# Nanobody mutations at the interface with a Helicobacter DUF448 protein

Target, a DUF448 domain-containing protein from Helicobacter: MRNPKQTRMCIACRKRFHQSLILRLQAREAVLCVFSGSGRSFYVCKECQANPKTLKSITKRYKILEVSEGVNTIWKK

Starting nanobody, numbered sequentially along the chain: QVQLQESGGGLVQPGGSLRLSCAASGTTEGLYLAGWYRQAPGKERELVASIADESITRYAESVEGRFTISRDNVKNTLYLQMNSLKPEDTAMYYCRDHFTNSWGQGTQVTVSS

Co-folded model of the target and the binder:
Amino acid sequence: MRNPKQTRMCIACRKRFHQSLILRLQAREAVLCVFSGSGRSFYVCKECQANPKTLKSITKRYKILEVSEGVNTIWKK
Amino acid sequence: QVQLQESGGGLVQPGGSLRLSCAASGTTEGLYLAGWYRQAPGKERELVASIADESITRYAESVEGRFTISRDNVKNTLYLQMNSLKPEDTAMYYCRDHFTNSWGQGTQVTVSS
Repeated sequence: MRNPKQTRMCIACRKRFHQSLILRLQAREAVLCVFSGSGRSFYVCKECQANPKTLKSITKRYKILEVSEGVNTIWKK
Repeated sequence: QVQLQESGGGLVQPGGSLRLSCAASGTTEGLYLAGWYRQAPGKERELVASIADESITRYAESVEGRFTISRDNVKNTLYLQMNSLKPEDTAMYYCRDHFTNSWGQGTQVTVSS
């Protein structure tokens, strides 16, 4: 395992990944966005991005009603 | 590839009603996170209504109480019931699937005497 300060937990599977290998997101005004540098954020690993249930659970948890173009571009399906 | 086809637009008098439909094909998850947008001449495209789960919906303030978004998961079809239509509702209406970022070609709604 790498330095724990550089790992982040995927909110879907609860496994830890190096921060360079995991997608950092935020919910802004009911829009799912790529993290923009400030505010509360969360992380989703590549495996969980490929699971259709992951986006569904995120939508319910963070009350998402739209997905930004940035997320649509990088979300692994 | 998800393909979206809107229908149900037309010319209607103020106070009238229309029901828009958006049929989806090629989807593996259906229209789980989807919405209706509209664009009037000279204006930016704006969100009208979104649906993520049968219990989670959101409406633009200008249409709340008059429009209802719904989804038929068996037919993979998104609906917009538009009641008490006003001239300012005149626009091209588009269906969007947020998961795949797919858009339909649009259906015109014109509210005029």

All structures, and every gain, loss or tie described here, were computed rather than measured.

## CDR1 and CDR2

The Glu29Asp mutant, in CDR1, was about as likely to bind as the starting design, by the model. Both acidic side chains rested against target Pro52, so shortening the residue changed little. Glu29 was kept.

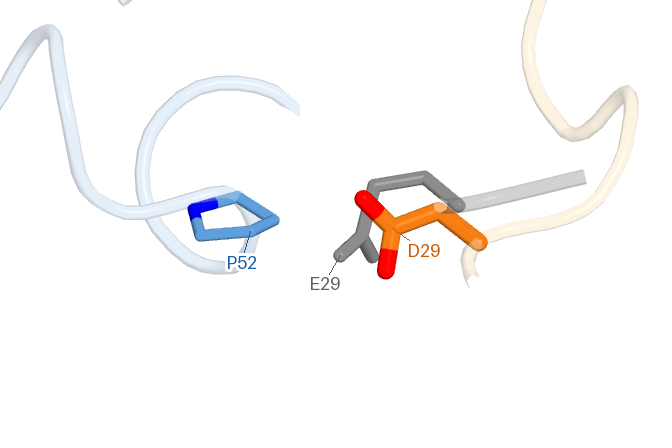
Glu29Asp beside target Pro52, with the old side chain in gray, the new one in orange and target residues in blue. Throughout, dashed lines are the polar contacts of just the one model drawn; the text goes by what most predictions agree on, which may be fewer bonds.

Ile56Arg, in CDR2, made binding far more likely in the model. Isoleucine had offered only nonpolar contact with target Lys60 and Leu65. Arginine lay along target Lys63 and hydrogen-bonded to the backbone of Thr59, Lys63 and Ile64. Its guanidinium group probably suited the exposed carbonyl oxygens where the target's helix gives way to a loop. This mutant became the best design so far.

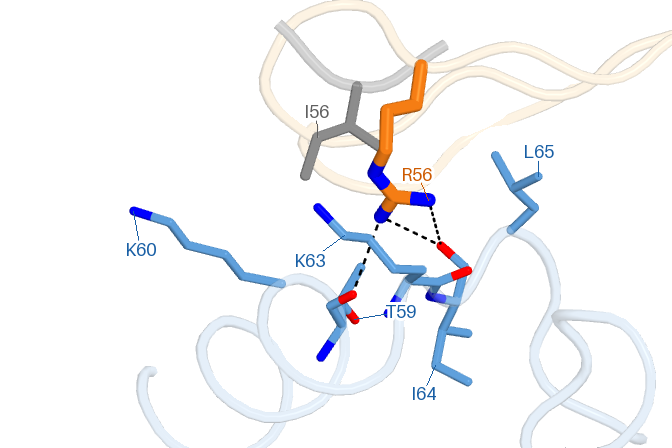
Ile56Arg with target Thr59, Lys60, Lys63, Ile64 and Leu65.

## CDR3 and CDR1

With His98Met, in CDR3, the model judged the nanobody more likely to bind. Methionine preserved the packing against target Glu66 and Val67 but gave up histidine's hydrogen bond to the Val67 backbone. Binder Arg96 took over that backbone and also bonded to target Asn72, leaving its salt bridge with Glu69. This rearrangement may explain the gain, although binder Leu33 lost contact with target Thr59 and Ile64. Met98 was carried forward.

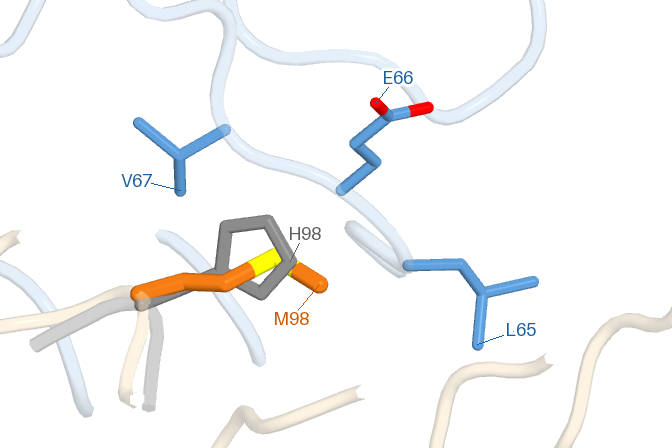
His98Met with target Leu65, Glu66 and Val67.

Leu33Gly, in CDR1, was far less likely to bind than the best design so far, by the model. Leucine had touched target Leu65, whereas glycine made no lasting contact. The framework's Tyr37 and Arg45 also lost their bonds to target Glu66 and Glu69, suggesting that a side chain here helped seat the wider interface.

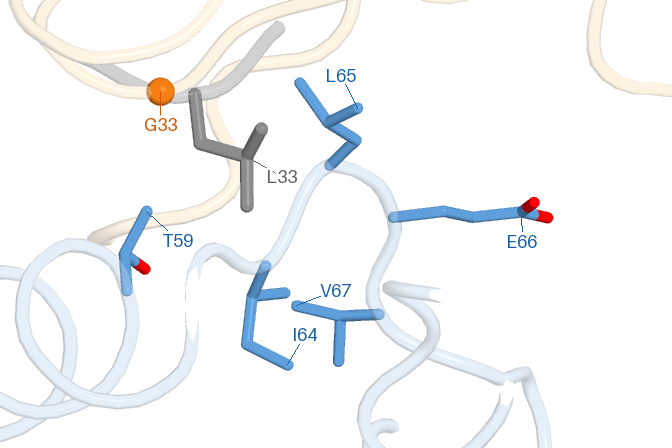
Leu33Gly with target Thr59 and Ile64 through Val67.

Leu33Val + Phe99Leu raised the modelled likelihood of binding. Valine met target Thr59 instead of Leu65, while CDR3 Leu99 retained phenylalanine's contacts with target Leu55 and Lys56 but not Thr59. Smaller hydrophobic groups may have fitted this helix better, though neither mutation was tested alone. Both entered the best design so far.

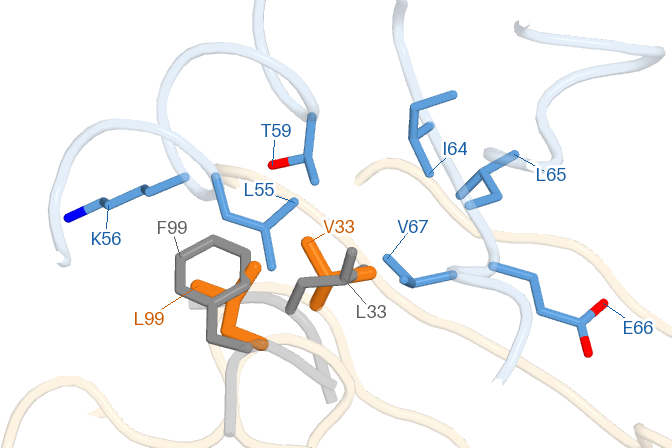
Leu33Val + Phe99Leu with target Leu55, Lys56, Thr59 and Leu65.

Tyr32Glu + Leu99Trp left the nanobody less likely to bind, by the model. Glu32 kept tyrosine's contact with target Lys56 and added Thr59. Tryptophan reached beyond leucine's site to target Leu32, Ile58, Val67 and Trp75, and hydrogen-bonded to Thr59. However, the links from binder Glu29 to target Lys56 and binder Tyr37 to target Glu66 disappeared, which may have outweighed the extra packing. The pair was dropped.

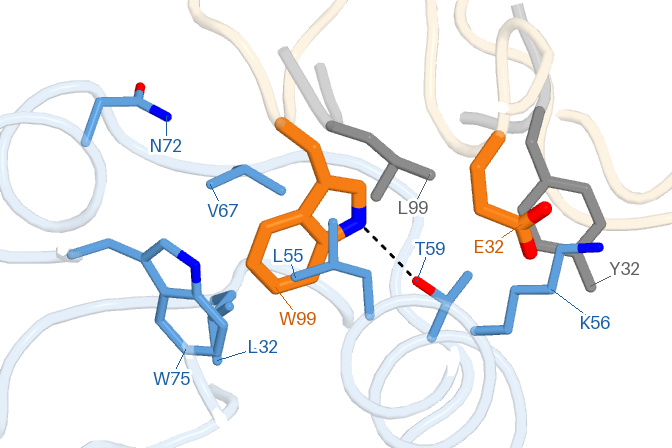
Tyr32Glu + Leu99Trp with target Leu32, Leu55, Lys56, Thr59, Val67 and Trp75.

## CDR2 and the target loop

Ser50Met + Arg56Tyr, both in CDR2, was far less likely to bind in the model, which could not place the mutant with confidence. Ser50 had hydrogen-bonded to the backbone of target Leu65, and Arg56 to that of Lys63 and Ile64. Methionine cannot donate such a bond and tyrosine lacks arginine's array of donors, so either mutation could have been responsible.

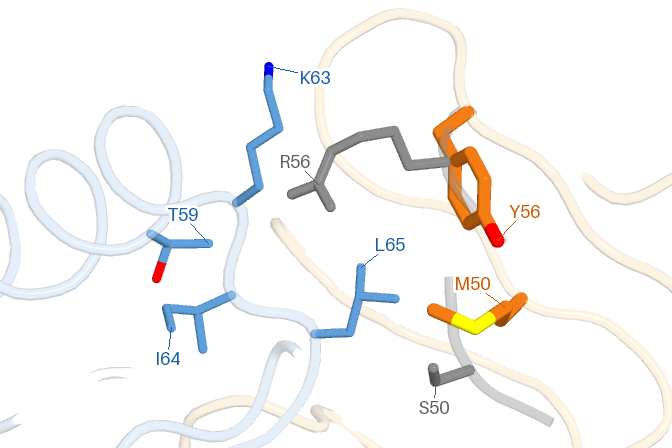
Ser50Met + Arg56Tyr with target Thr59, Lys63, Ile64 and Leu65.

Ala52Lys, also in CDR2, made the nanobody much less likely to bind, by the model. Alanine had only grazed target Ile64 and Leu65. Lysine brushed Thr59, Lys60 and Lys63 as well, without settling against any, and binder Arg56 lost its bond to the Lys63 backbone. A long, positive side chain beside the target's lysines probably brought crowding or repulsion.

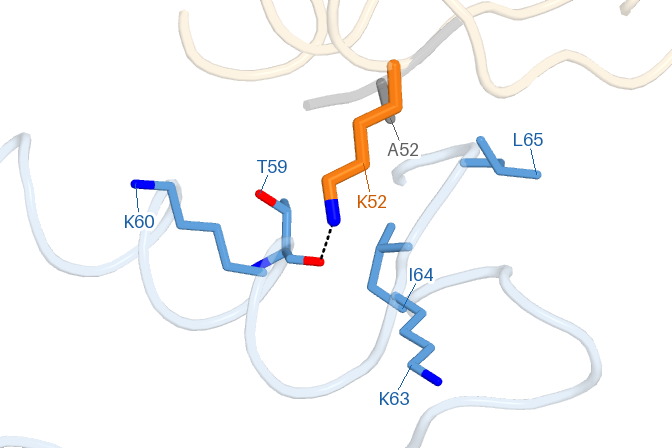
Ala52Lys with target Thr59, Lys60, Lys63, Ile64 and Leu65.

For Arg58Leu + Arg96Ser, spanning CDR2 and CDR3, the predicted chance of binding fell. Leu58 still lay against target Leu65 but lacked arginine's hydrogen bond to the backbone of target Glu29. Ser96 no longer reached target Val67 or Asn72. Both positions lost polar anchors, and their shares of the decline could not be separated.

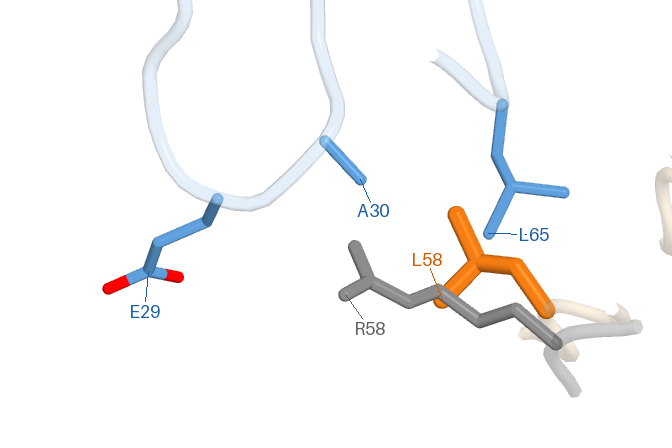
Arg58Leu with target Glu29, Ala30 and Leu65.

## Tyr32 and the target helix

Glu29Asp + Tyr32Phe left the modelled likelihood of binding essentially unchanged. Aspartate preserved the salt bridge that binder Glu29 by then made with target Lys56, while phenylalanine stayed against Lys56 and also touched Lys60. Keeping the charge and the ring apparently sufficed, but the pair was not adopted.

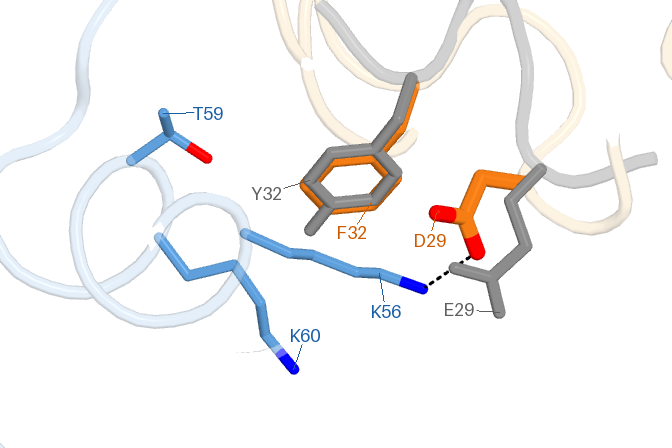
Glu29Asp + Tyr32Phe with target Lys56, Thr59 and Lys60.

The Tyr32Arg + Ser50Lys mutant was far less likely to bind, by the model, and no reliable arrangement of the complex emerged. Positive side chains replaced both the ring against target Lys56 and the small hydroxyl at the Leu65 backbone. Repulsion from the lysine-rich helix and crowding at the loop were plausible but unconfirmed causes.

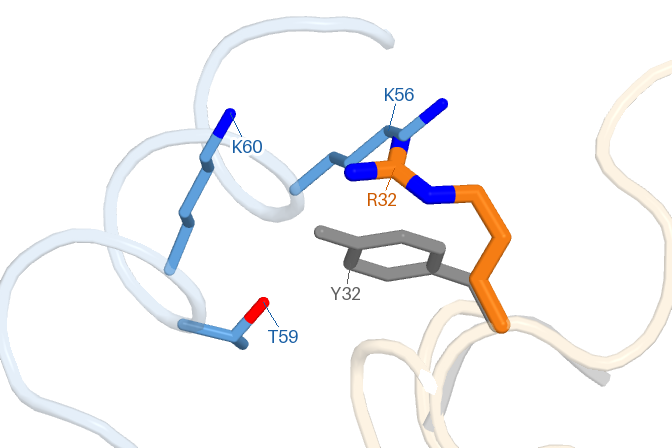
Tyr32Arg laid onto the earlier design's pose, with target Lys56, Thr59 and Lys60.

## CDR3 and the target surface from Glu66 to Asn72

Asp53Ala + Arg96Thr lowered the likelihood of binding in the model. Position 53, in CDR2, made no stable target contact before or after. Threonine at 96 lost arginine's bonds to target Asn72 and the Val67 backbone, making it the likelier cause.

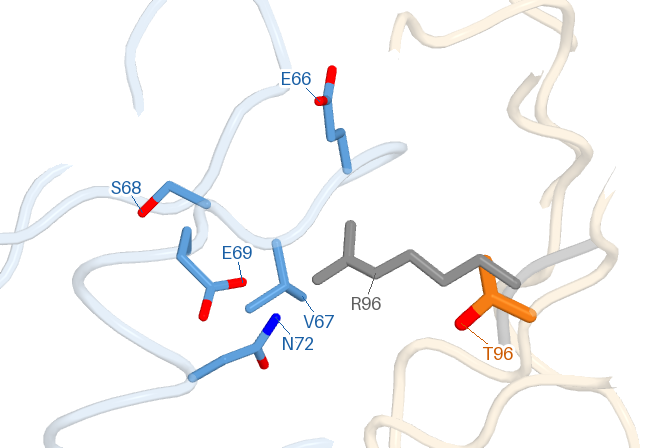
Arg96Thr with target Glu66 through Glu69 and Asn72.

Arg96Gly was far less likely to bind, by the model. The same bonds vanished, along with those from binder Tyr37 to target Glu66 and binder Arg56 to the target Ile64 backbone. A new salt bridge from binder Arg58 to target Glu66 did not compensate. This single mutation isolated the importance of Arg96, although glycine's flexibility may have added to the cost.

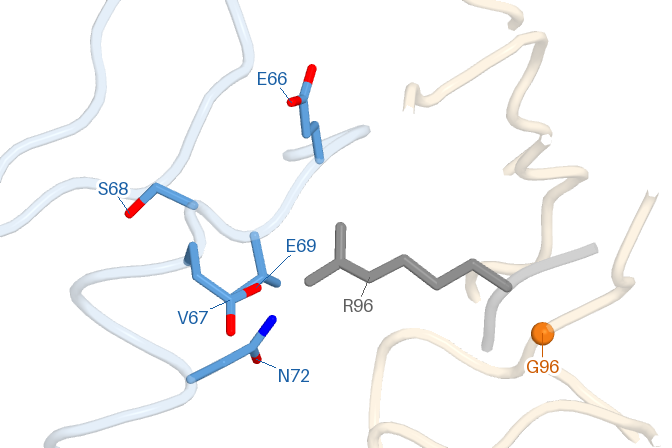
Arg96Gly with target Glu66 through Glu69 and Asn72.

The model rated Met98Asn about as likely to bind as the best design so far. Asparagine gave up packing on target Glu66, kept it on Val67 and added a hydrogen bond to the Val67 backbone. The exchange appeared even, and Met98 stayed.

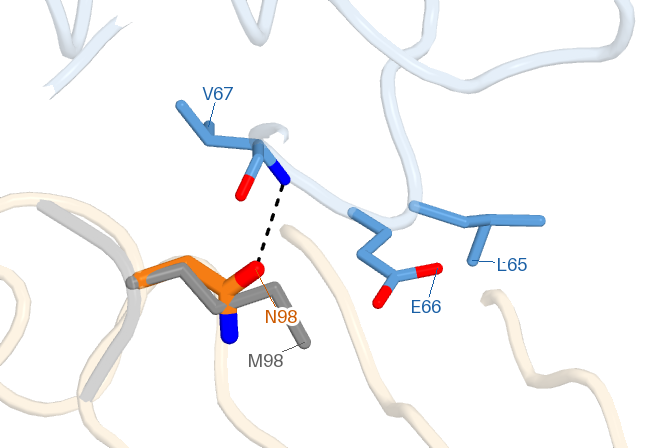
Met98Asn with target Leu65, Glu66 and Val67.

Arg56Val + Arg96Lys made binding less likely, by the model. Valine touched target Leu65 but could not bond to the Lys63 and Ile64 backbone. Lysine left target Val67 and Asn72 for a salt bridge with Glu69, which binder Arg45 lost. Retaining positive charge at 96 was not enough for this pair, perhaps because both arginines' hydrogen bonds were gone.

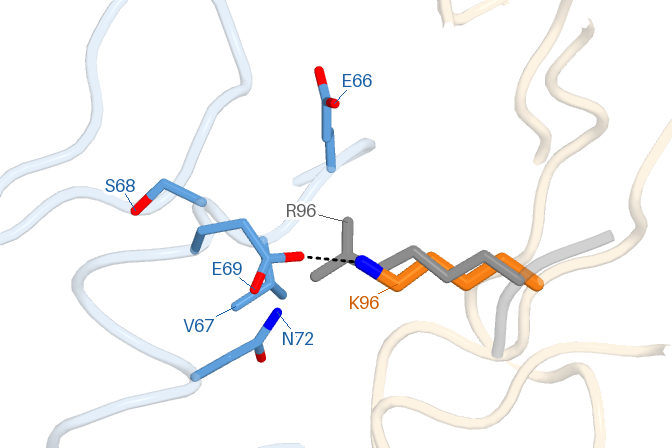
Arg96Lys with target Glu66 through Glu69 and Asn72.

With Tyr32Phe + Met98Gln, the nanobody was predicted to be less likely to bind. Phe32 kept the contact with target Lys56. Glutamine stayed against target Glu66 and traded packing on Val67 for a bond to its backbone, while binder Arg96 lost target Asn72 and binder Arg45 lost target Glu69. Tyr32Phe had been tolerated in another pair, tentatively implicating glutamine, though Met98Asn showed that polarity alone was no obstacle.

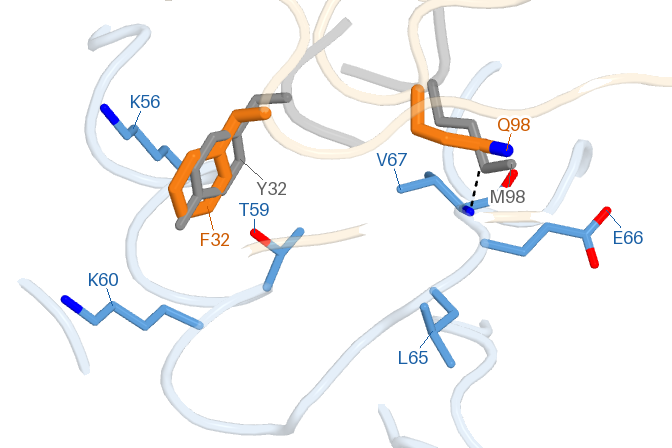
Tyr32Phe + Met98Gln with target Lys56, Lys60, Glu66 and Val67.

Tyr32Arg + Asn101Leu, in CDR1 and CDR3, sharply reduced the modelled chance of binding. Tyrosine had rested on target Lys56 and asparagine on target Asn72, but neither replacement held a contact. The nanobody shifted position, losing interactions with target Thr59, Ile64 and Glu66. Arg32 may have been repelled by the helix, but it was never tested alone.

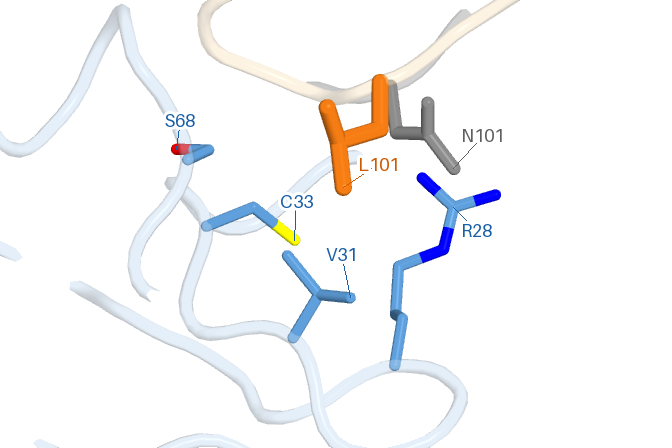
Asn101Leu with the old binder laid onto the new pose, beside target Arg28, Val31, Cys33 and Ser68.

Arg96Ser + Asn101Tyr was less likely to bind, by the model. Tyrosine preserved asparagine's contact with target Asn72, whereas serine again lost arginine's hydrogen bonds to Val67 and Asn72. The decline was consistent with the other substitutions at 96.

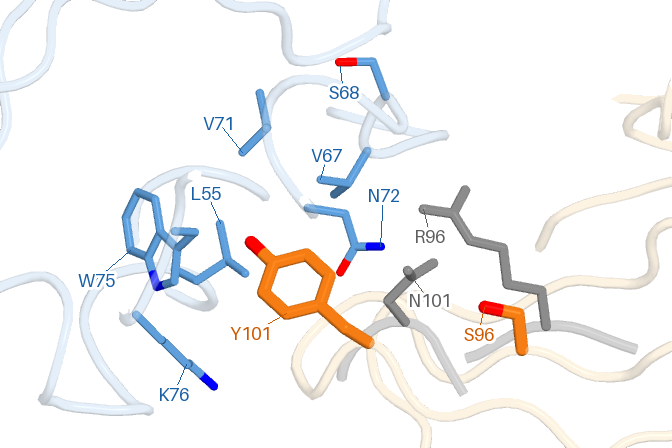
Arg96Ser + Asn101Tyr with target Leu55, Val67, Val71, Asn72 and Trp75.

## The interface as a whole

The best design overall carried Leu33Val + Ile56Arg + His98Met + Phe99Leu. By the model, it was far more likely to bind than the starting nanobody, and its interface was predicted with confidence.

Final nanobody: QVQLQESGGGLVQPGGSLRLSCAASGTTEGLYVAGWYRQAPGKERELVASIADESRTRYAESVEGRFTISRDNVKNTLYLQMNSLKPEDTAMYYCRDMLTNSWGQGTQVTVSS

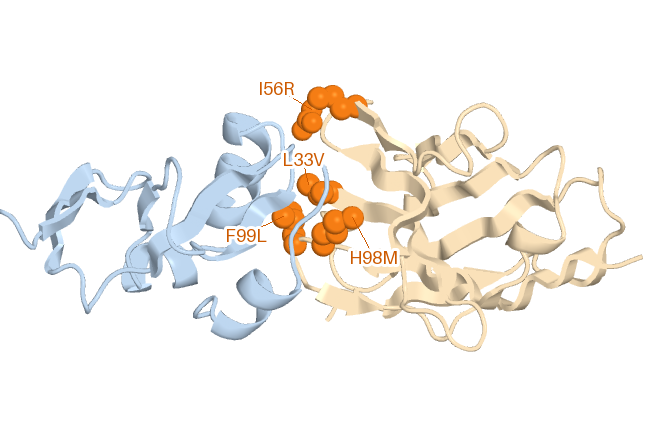
The final complex, with the target in pale blue, the binder in pale orange and side chains that differ from the start as orange spheres.

The predictions favored hydrogen bonds to the exposed backbone of the target loop from Lys63 to Val67. Binder Arg56 served Lys63 and Ile64, the small Ser50 served Leu65, and Arg96 linked Val67 with Asn72. Every mutant that replaced one of these was less likely to bind in the model, although Ser50 was changed only in pairs.

Along the target helix from Leu55 to Thr59, the model favored modest hydrophobic side chains at binder positions 33 and 99, and accepted either aromatic ring tried at 32 and either acid at 29. Methionine and asparagine both suited position 98. Framework Tyr37 and Arg45 engaged target Glu66 and Glu69, contacts often lost in weaker-ranked mutants. The predictions argued against glycine at 33 or 96, lysine at 52 and, less certainly, arginine at 32, long side chains at 50, or extra bulk gained at the expense of existing polar bonds.